A binder for this site on the DUF3509 domain-containing protein from Pseudomonas has to cover exposed hydrocarbon while accommodating the polar groups around it. The target presents a helical face of leucine and valine, interspersed with serine and aspartate, beside a strand on which isoleucine adjoins arginine. The binder is a nanobody, numbered sequentially along its chain, as is the target. All structures and binding outcomes described here are computational estimates, and none has been measured.

Target sequence: MNTYLAQLAVEVAERYVIQTERHAEGLSISCRDLKGNLVASRILTAKQLRNASLVSLVMADLKSVLLAPQPLPPITPLPESLHPSAS

Starting nanobody: QVQLQESGGGLVQAGGSLRLSCAASGNTFNIISMGWYRQAPGKEREFVAGIIRNGIAKYADSVKGRFTISRDNAKNTVYLQMNSLKPEDTAVYYCAVLRRRPGGSGPPIDYWGQGTQVTVSS

Backbone model:
Amino acid sequence: MNTYLAQLAVEVAERYVIQTERHAEGLSISCRDLKGNLVASRILTAKQLRNASLVSLVMADLKSVLLAPQPLPPITPLPESLHPSAS
Amino acid sequence: QVQLQESGGGLVQAGGSLRLSCAASGNTFNIISMGWYRQAPGKEREFVAGIIRNGIAKYADSVKGRFTISRDNAKNTVYLQMNSLKPEDTAVYYCAVLRRRPGGSGPPIDYWGQGTQVTVSS
């Protein structure tokens, strides 16, 4: 995971900054343009993080979105909602 | 929201082939991946293969070179071509779909089929 995210951060660095936050409930991944606007966000629960195949597919999907020719437009984050932990 | 219909299972001799299909319907917007898991009696469910919209596929080591996953995006259907089948491949095969929430507002949602039995006789 960390190696994959580090490589992705390098590959997209001309357009985006990737931030990650690890916490007991899971992992949050935020992608911002160079002006600081949020353009993509992904959340994985702790249970989902233990499923390496699921994580690999989610990350492959995120990479394909970030490397698309058209820059991603800013998004407005929805208010955080409580989701049951996968544990 | 997402309904999954599996088909293609059955009984086959070792060395034979089967092709599984799974069609997704309902709210199929924002599908991240479609794929297959399997569960043999007394064992945990294990990943077999998965494919994302752009065609990138992932496989369990035990099936690499023998199984091929593909998808028809127009039909929201995923296929698993299983060649060179072994008795160890005997299991219930479950279609799985992973759907992303809009705007990344939460974790992805997984949907599961009812399962289709694959039995490989020696």

At the outset, the binder's I32 and S33 in CDR1, I52 and K58 in CDR2, and framework F47 meet the helical face between target S53 and D61. In CDR3, L98 rests on target L54, while R100, P107 and P108 reach the stretch from target R42 to Q48. Substitutions always refer to the binder, and each variant is compared with the baseline, the best design up to that point.

Consider first I51V, which shortens a CDR2 residue that only grazes target L57. It is predicted to leave binding about the same, and the baseline stands. Valine keeps the marginal contact, and the binder's neighboring I52 gains one with target D61. The missing methyl group probably contributes little to the interface.

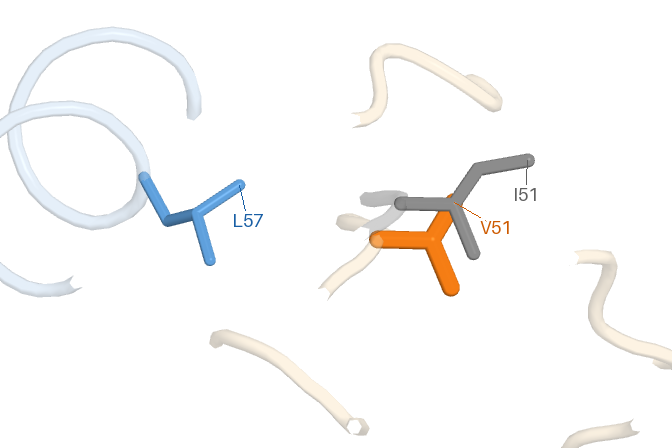
I51V beside target L57, with the old side chain in gray, the new one in orange and target residues in blue. In every panel, a dashed line is a polar contact in that particular model; the description keeps to bonds found in a majority of the models.

G50N adds a polar side chain to a CDR2 position that also lies at the edge of contact with target L57. Against the baseline, the computed effect on binding is negative. The variant cannot be placed reliably on the target, so any explanation is tentative, but an amide may be hard to fit where glycine takes so little room.

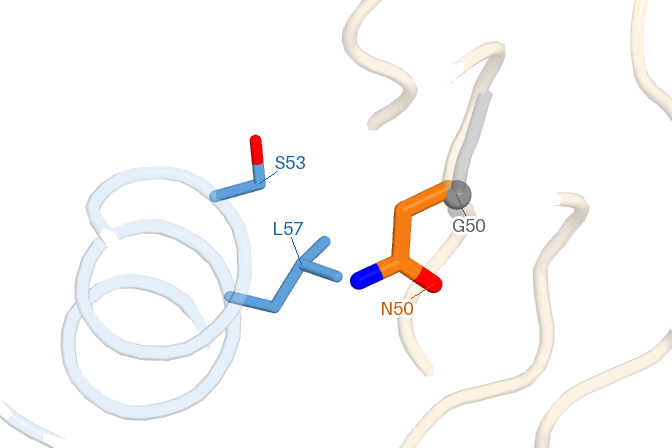
G50N laid onto the earlier pose, with target S53 and L57.

L98K replaces the CDR3 leucine that rests on target L54. Predicted binding after this substitution is worse than that of the baseline, and no dependable complex emerges. Lysine has a long aliphatic stem, but its charged tip is presumably costly to bring against a hydrophobic surface.

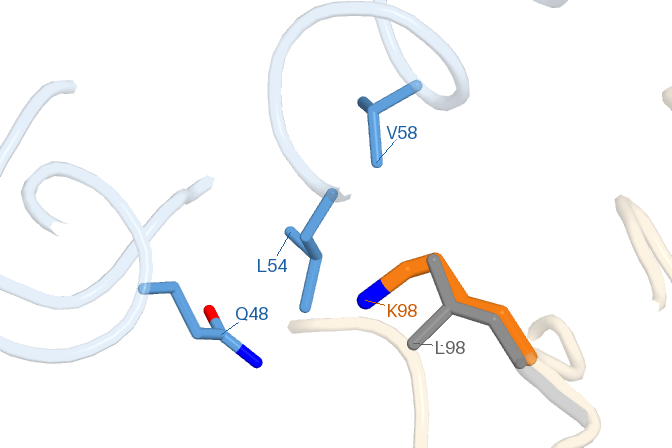
L98K on the earlier pose, near target Q48, L54 and V58.

I56T/P102R alters one residue in CDR2 and one in CDR3, neither in steady contact with the target. The binder carrying this pair is predicted to underperform the baseline, and its placement is uncertain. The contacts offer no explanation, and the two effects cannot be separated.

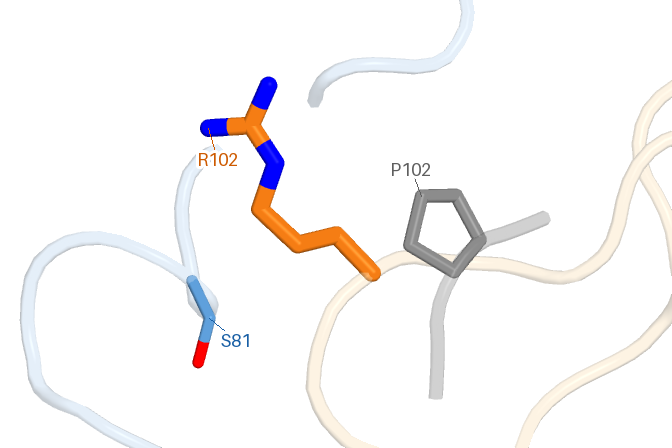
P102R with target S81.

L98N/G106V exchanges the leucine on target L54 for an amide and enlarges a CDR3 glycine that brushes target I43. Once both substitutions are made, the binder is expected to bind more loosely, with no well-defined orientation. Asparagine may cover the target leucine poorly, although valine could also restrict a bend that glycine permits.

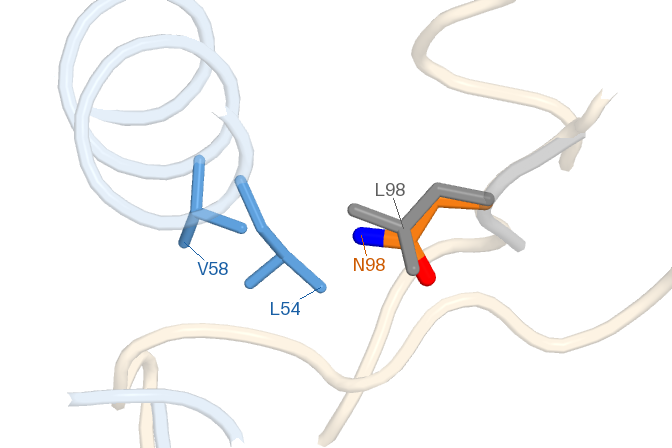
L98N superposed on the earlier pose, with target L54 and V58.

F29S/N54G/P107R touches all three binding loops. The binder's F29 has no steady partner, its N54 skims target S64, and its P107 lies against target I43 and T45. The combination is predicted to weaken binding greatly and yields no reliable geometry. Losing the proline ring is a plausible contributor, but the other substitutions could disturb their own loops.

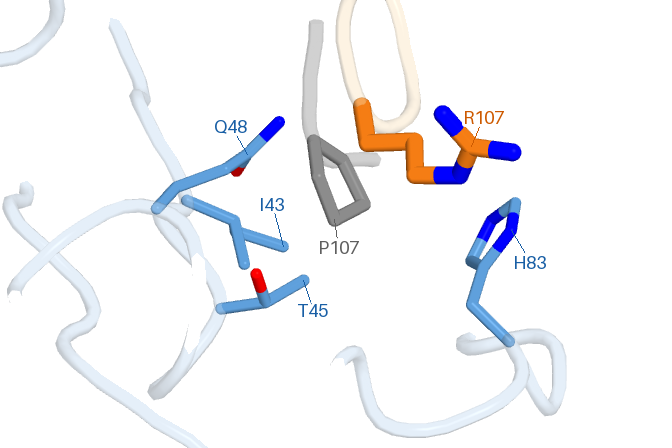
P107R on the earlier pose, among target I43, T45, Q48 and H83.

L98F/G104K/P107T changes three CDR3 residues: the leucine on target L54, a glycine just within reach of target S41 and I43, and the proline on target I43 and T45. The computed outcome relative to the baseline is unfavorable, and the arrangement of the complex is unresolved. Phenylalanine preserves hydrophobicity but changes shape, and the other substitutions alter backbone freedom, so no single cause can be assigned.

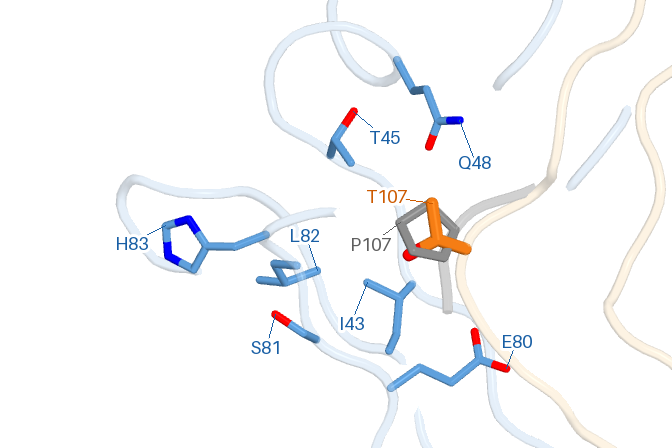
P107T with target I43, T45, Q48 and E80 through H83.

L98D puts a short acidic side chain in place of the leucine contacting target L54. Modelled binding is far worse than that of the baseline, and the binder finds no convincing position. A carboxylate gives up favorable hydration when buried, and the target leucine offers nothing in compensation.

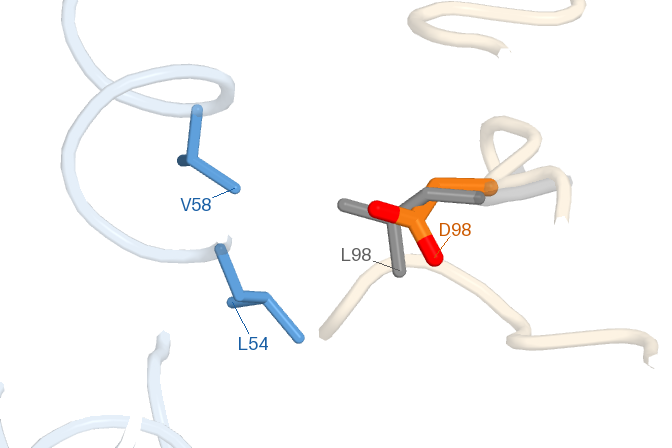
L98D laid onto the earlier pose, with target L54 and V58.

L98E replaces the same leucine on target L54 with an acid one methylene longer. This variant is also predicted to fall far below the baseline, again without a trustworthy structure. The extra reach is no remedy. Together with lysine and aspartate, it suggests that this position tolerates neither charge, and a negative one least.

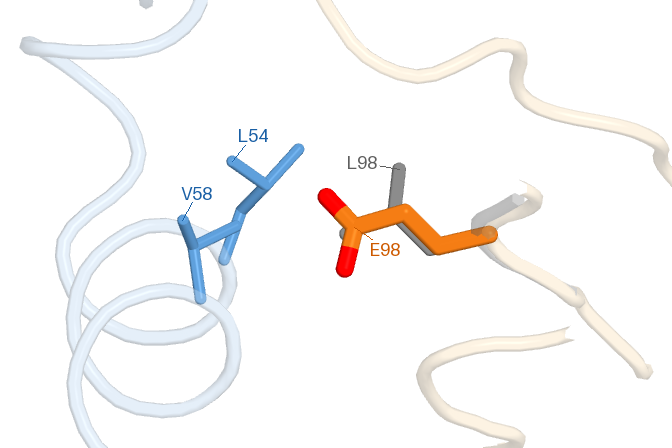
L98E in the earlier pose, with target L54 and V58.

S33D/R101I/P108Y replaces the CDR1 serine on target L57, a CDR3 arginine with no steady partner, and a proline that contacts target L44 and Q48 and hydrogen-bonds to the latter through the backbone. With these substitutions, the binder is expected to hold the target much more loosely, and its orientation is uncertain. An acid beside a target leucine and a bulky ring in place of proline are both possible liabilities.

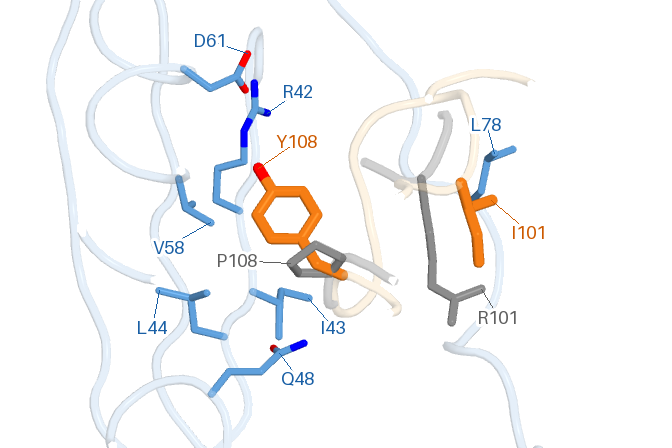
P108Y and R101I with target R42, I43, L44, Q48, V58, D61 and L78.

L98N/G106V/P107R combines substitutions at the CDR3 residues that meet target L54, brush I43, and cover I43 and T45, respectively. It is predicted to worsen binding, and no reliable complex forms in the model. Adding arginine thus fails to rescue L98N/G106V, perhaps because it removes another nonpolar contact. The starting design remains the baseline.

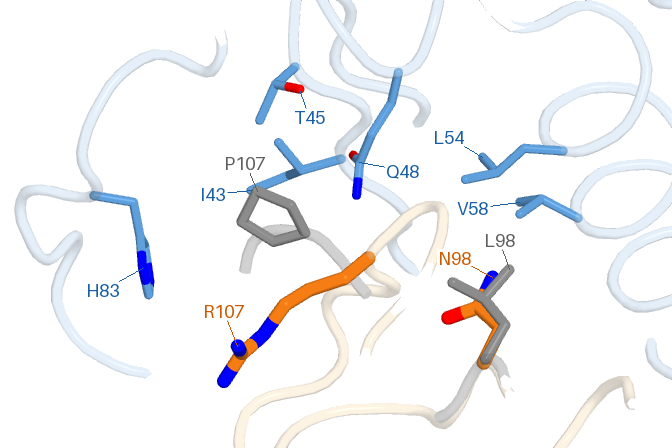
P107R and L98N on the earlier pose, with target I43, T45, Q48, L54, V58 and H83.

D110T neutralizes a residue near the end of CDR3 that has no steady target contact. Its computed effect on binding is positive, and the variant becomes the baseline. Threonine lightly touches target L54, and the binder's framework Y37 gains a hydrogen bond to target S53, while its I52 trades contact with target L57 for D61. The new threonine contact is so marginal that the benefit may come mainly from removing a charge near the hydrophobic patch.

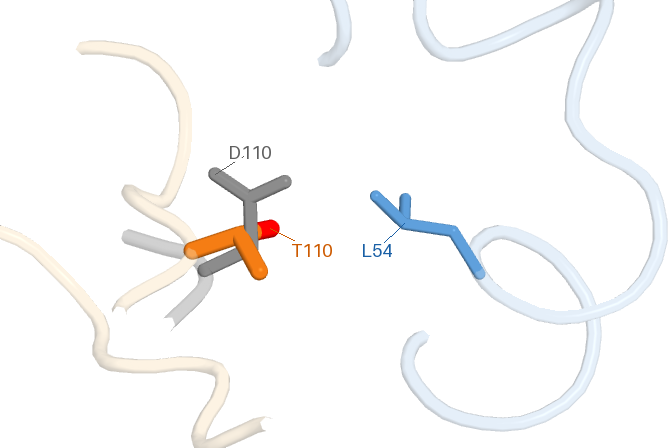
D110T beside target L54.

On this baseline, L98F/R101I/G104K replaces the leucine on target L54, an unpartnered arginine, and a glycine that grazes target S41. Predicted binding is far worse than the baseline's, with no dependable placement. L98F and G104K have now appeared together in two unfavorable variants, but neither is tested alone, so the aromatic ring is only one suspect.

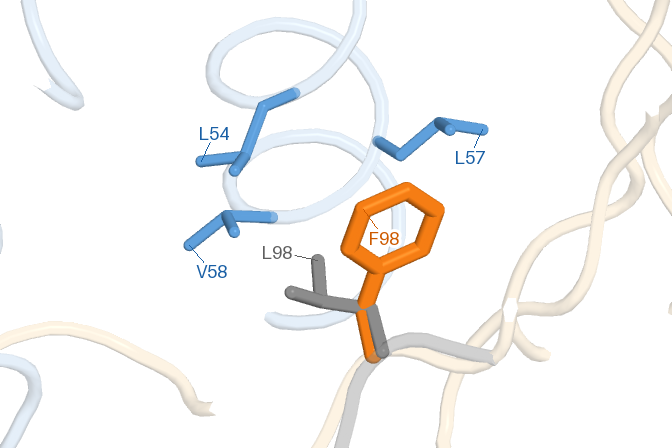
L98F laid onto the earlier pose, with target L54, L57 and V58.

S33V/G103L adds hydrocarbon at the CDR1 serine on target L57 and at a CDR3 glycine that just reaches target L78. The binder carrying both is predicted to outperform the baseline and replaces it. Valine spans target L54 and L57, while leucine meets target L38 and I75. As the pose shifts, the binder's Y37 moves its hydrogen bond from target S53 to N51, I52 regains target L57, and P108 loses its contact with target L44 and its backbone bond to Q48. Greater nonpolar burial probably outweighs these losses, though the credit cannot be divided.

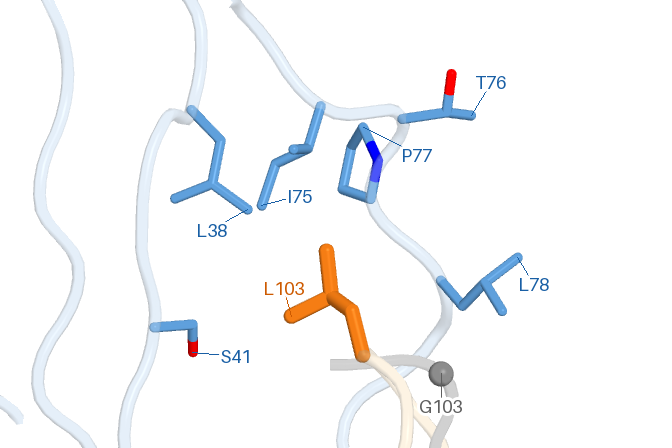
G103L with target L38, S41 and I75 through L78.

V33S/K58L/P107R restores the serine where valine covers target L54 and L57, replaces the CDR2 lysine lying along target L57, and exchanges the proline on target I43 and T45. Once these are introduced, binding is expected to be much looser and the geometry becomes unreliable. Three established contacts change at once, and a new leucine does not offset whatever is lost. The variant is set aside.

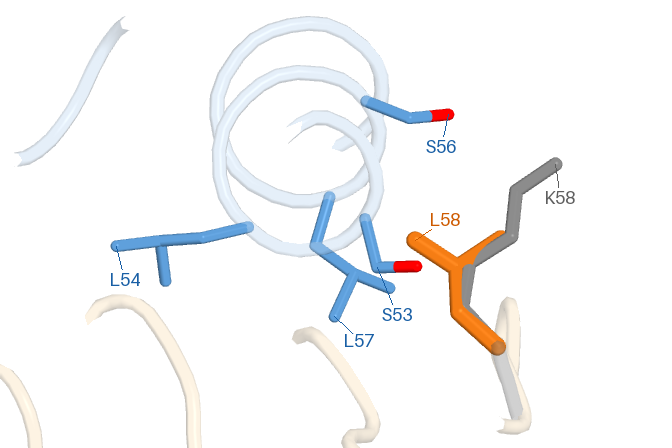
K58L on the earlier pose, with target S53, L54, S56 and L57.

Consider next R101G/P102R/I109P, which changes three CDR3 residues lacking steady target contacts. It is predicted to improve binding and is carried forward as the baseline. In a shifted pose, G101 makes a backbone hydrogen bond to target S41, and R102 bonds to the backbone of target P77 while lying against target L78. The binder's L103 gains contact with target S41, its Y37 loses the bond to target N51, and P109 has no steady partner. Redistributing glycine and proline may let the loop follow the target more closely. P102R earlier accompanied a predicted loss, so its value may depend on its surroundings.

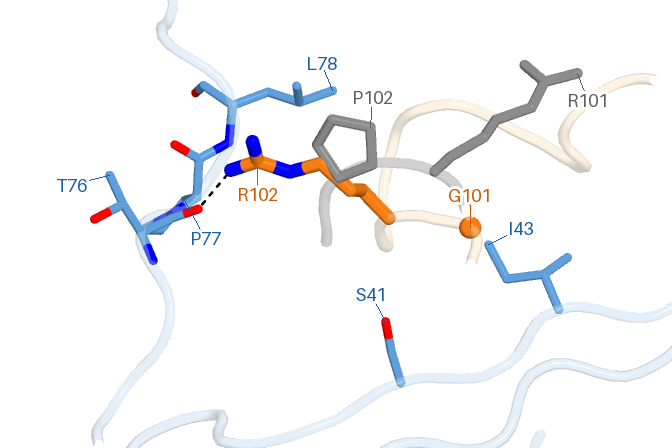
P102R and R101G with target S41, I43, T76, P77 and L78, the old binder laid onto the new pose.

V33T/Y59K/R100E alters the valine on target L54 and L57, a CDR2 tyrosine that skims target S53, and a CDR3 arginine that touches target R42 despite their like charges. The computed outcome is negative for binding, and the baseline is kept. Glutamate does form a salt bridge with target R42, along with a contact and a hydrogen bond to the backbone at target S41. The binder's Y37 regains target N51, and its R53 pairs with target D61 but also approaches target R42. However, T33 retains only target L54, K59 has no steady contact, P107 leaves target I43 and T45, and L103 leaves target S41. The new polar pairs apparently do not repay the lost packing, although R100E alone remains untested.

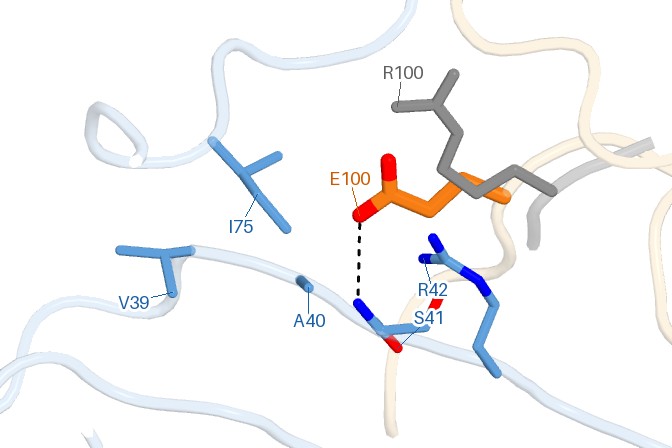
R100E with target V39, A40, S41, R42 and I75.

G101F places an aromatic ring on the glycine whose backbone bonds to target S41. Predicted binding is worse than that of the baseline, so glycine stays. The ring contacts target S41 and I43, but the hydrogen bond disappears, the pose shifts, and the binder's L103 exchanges target S41 for P77. A close backbone approach seems more valuable here than added hydrophobic surface.

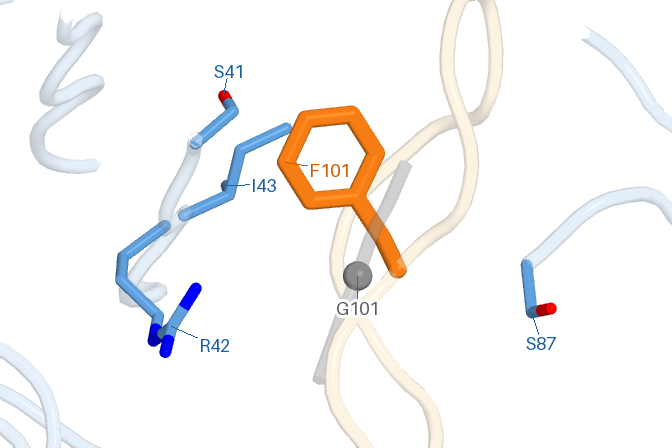
G101F with target S41, R42, I43 and S87.

The best design overall is therefore S33V/R101G/P102R/G103L/I109P/D110T. It has a confidently modelled interface and is predicted to bind far better than the starting nanobody.

Final sequence: QVQLQESGGGLVQAGGSLRLSCAASGNTFNIIVMGWYRQAPGKEREFVAGIIRNGIAKYADSVKGRFTISRDNAKNTVYLQMNSLKPEDTAVYYCAVLRRGRLGSGPPPTYWGQGTQVTVSS

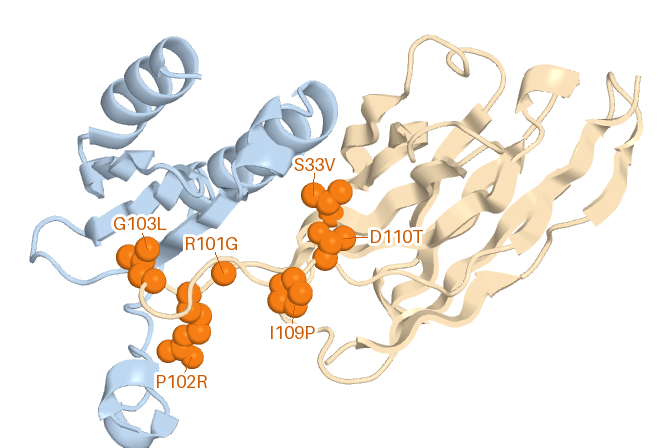
The final complex, with the target in pale blue, the binder in pale orange and side chains that differ from the start as orange spheres.

The predictions favor a binder that covers target L54 and L57 with aliphatic side chains, supplied here by L98, V33 and I52. The binder's I32, F47 and K58 complete the contact with the helical face. Nearby, position 110 does better with threonine than aspartate, and in the final model it hydrogen-bonds to target Q48. Along the strand and adjoining loops, the favored CDR3 has a glycine at 101 for backbone bonding to target S41, an arginine at 102 reaching target P77 and L78, a leucine at 103 against target L38 and S41, and a proline at 107 on target I43 and T45.

The clearest things to avoid are charge at binder position 98, especially an acid, asparagine at 50 and a bulky ring at 101. Every variant replacing the binder's P107 also fares worse in the predictions, though always alongside other substitutions. The like-charge contact between binder R100 and target R42 persists in the best design, and the predictions give no support to relieving it at the cost of the surrounding packing.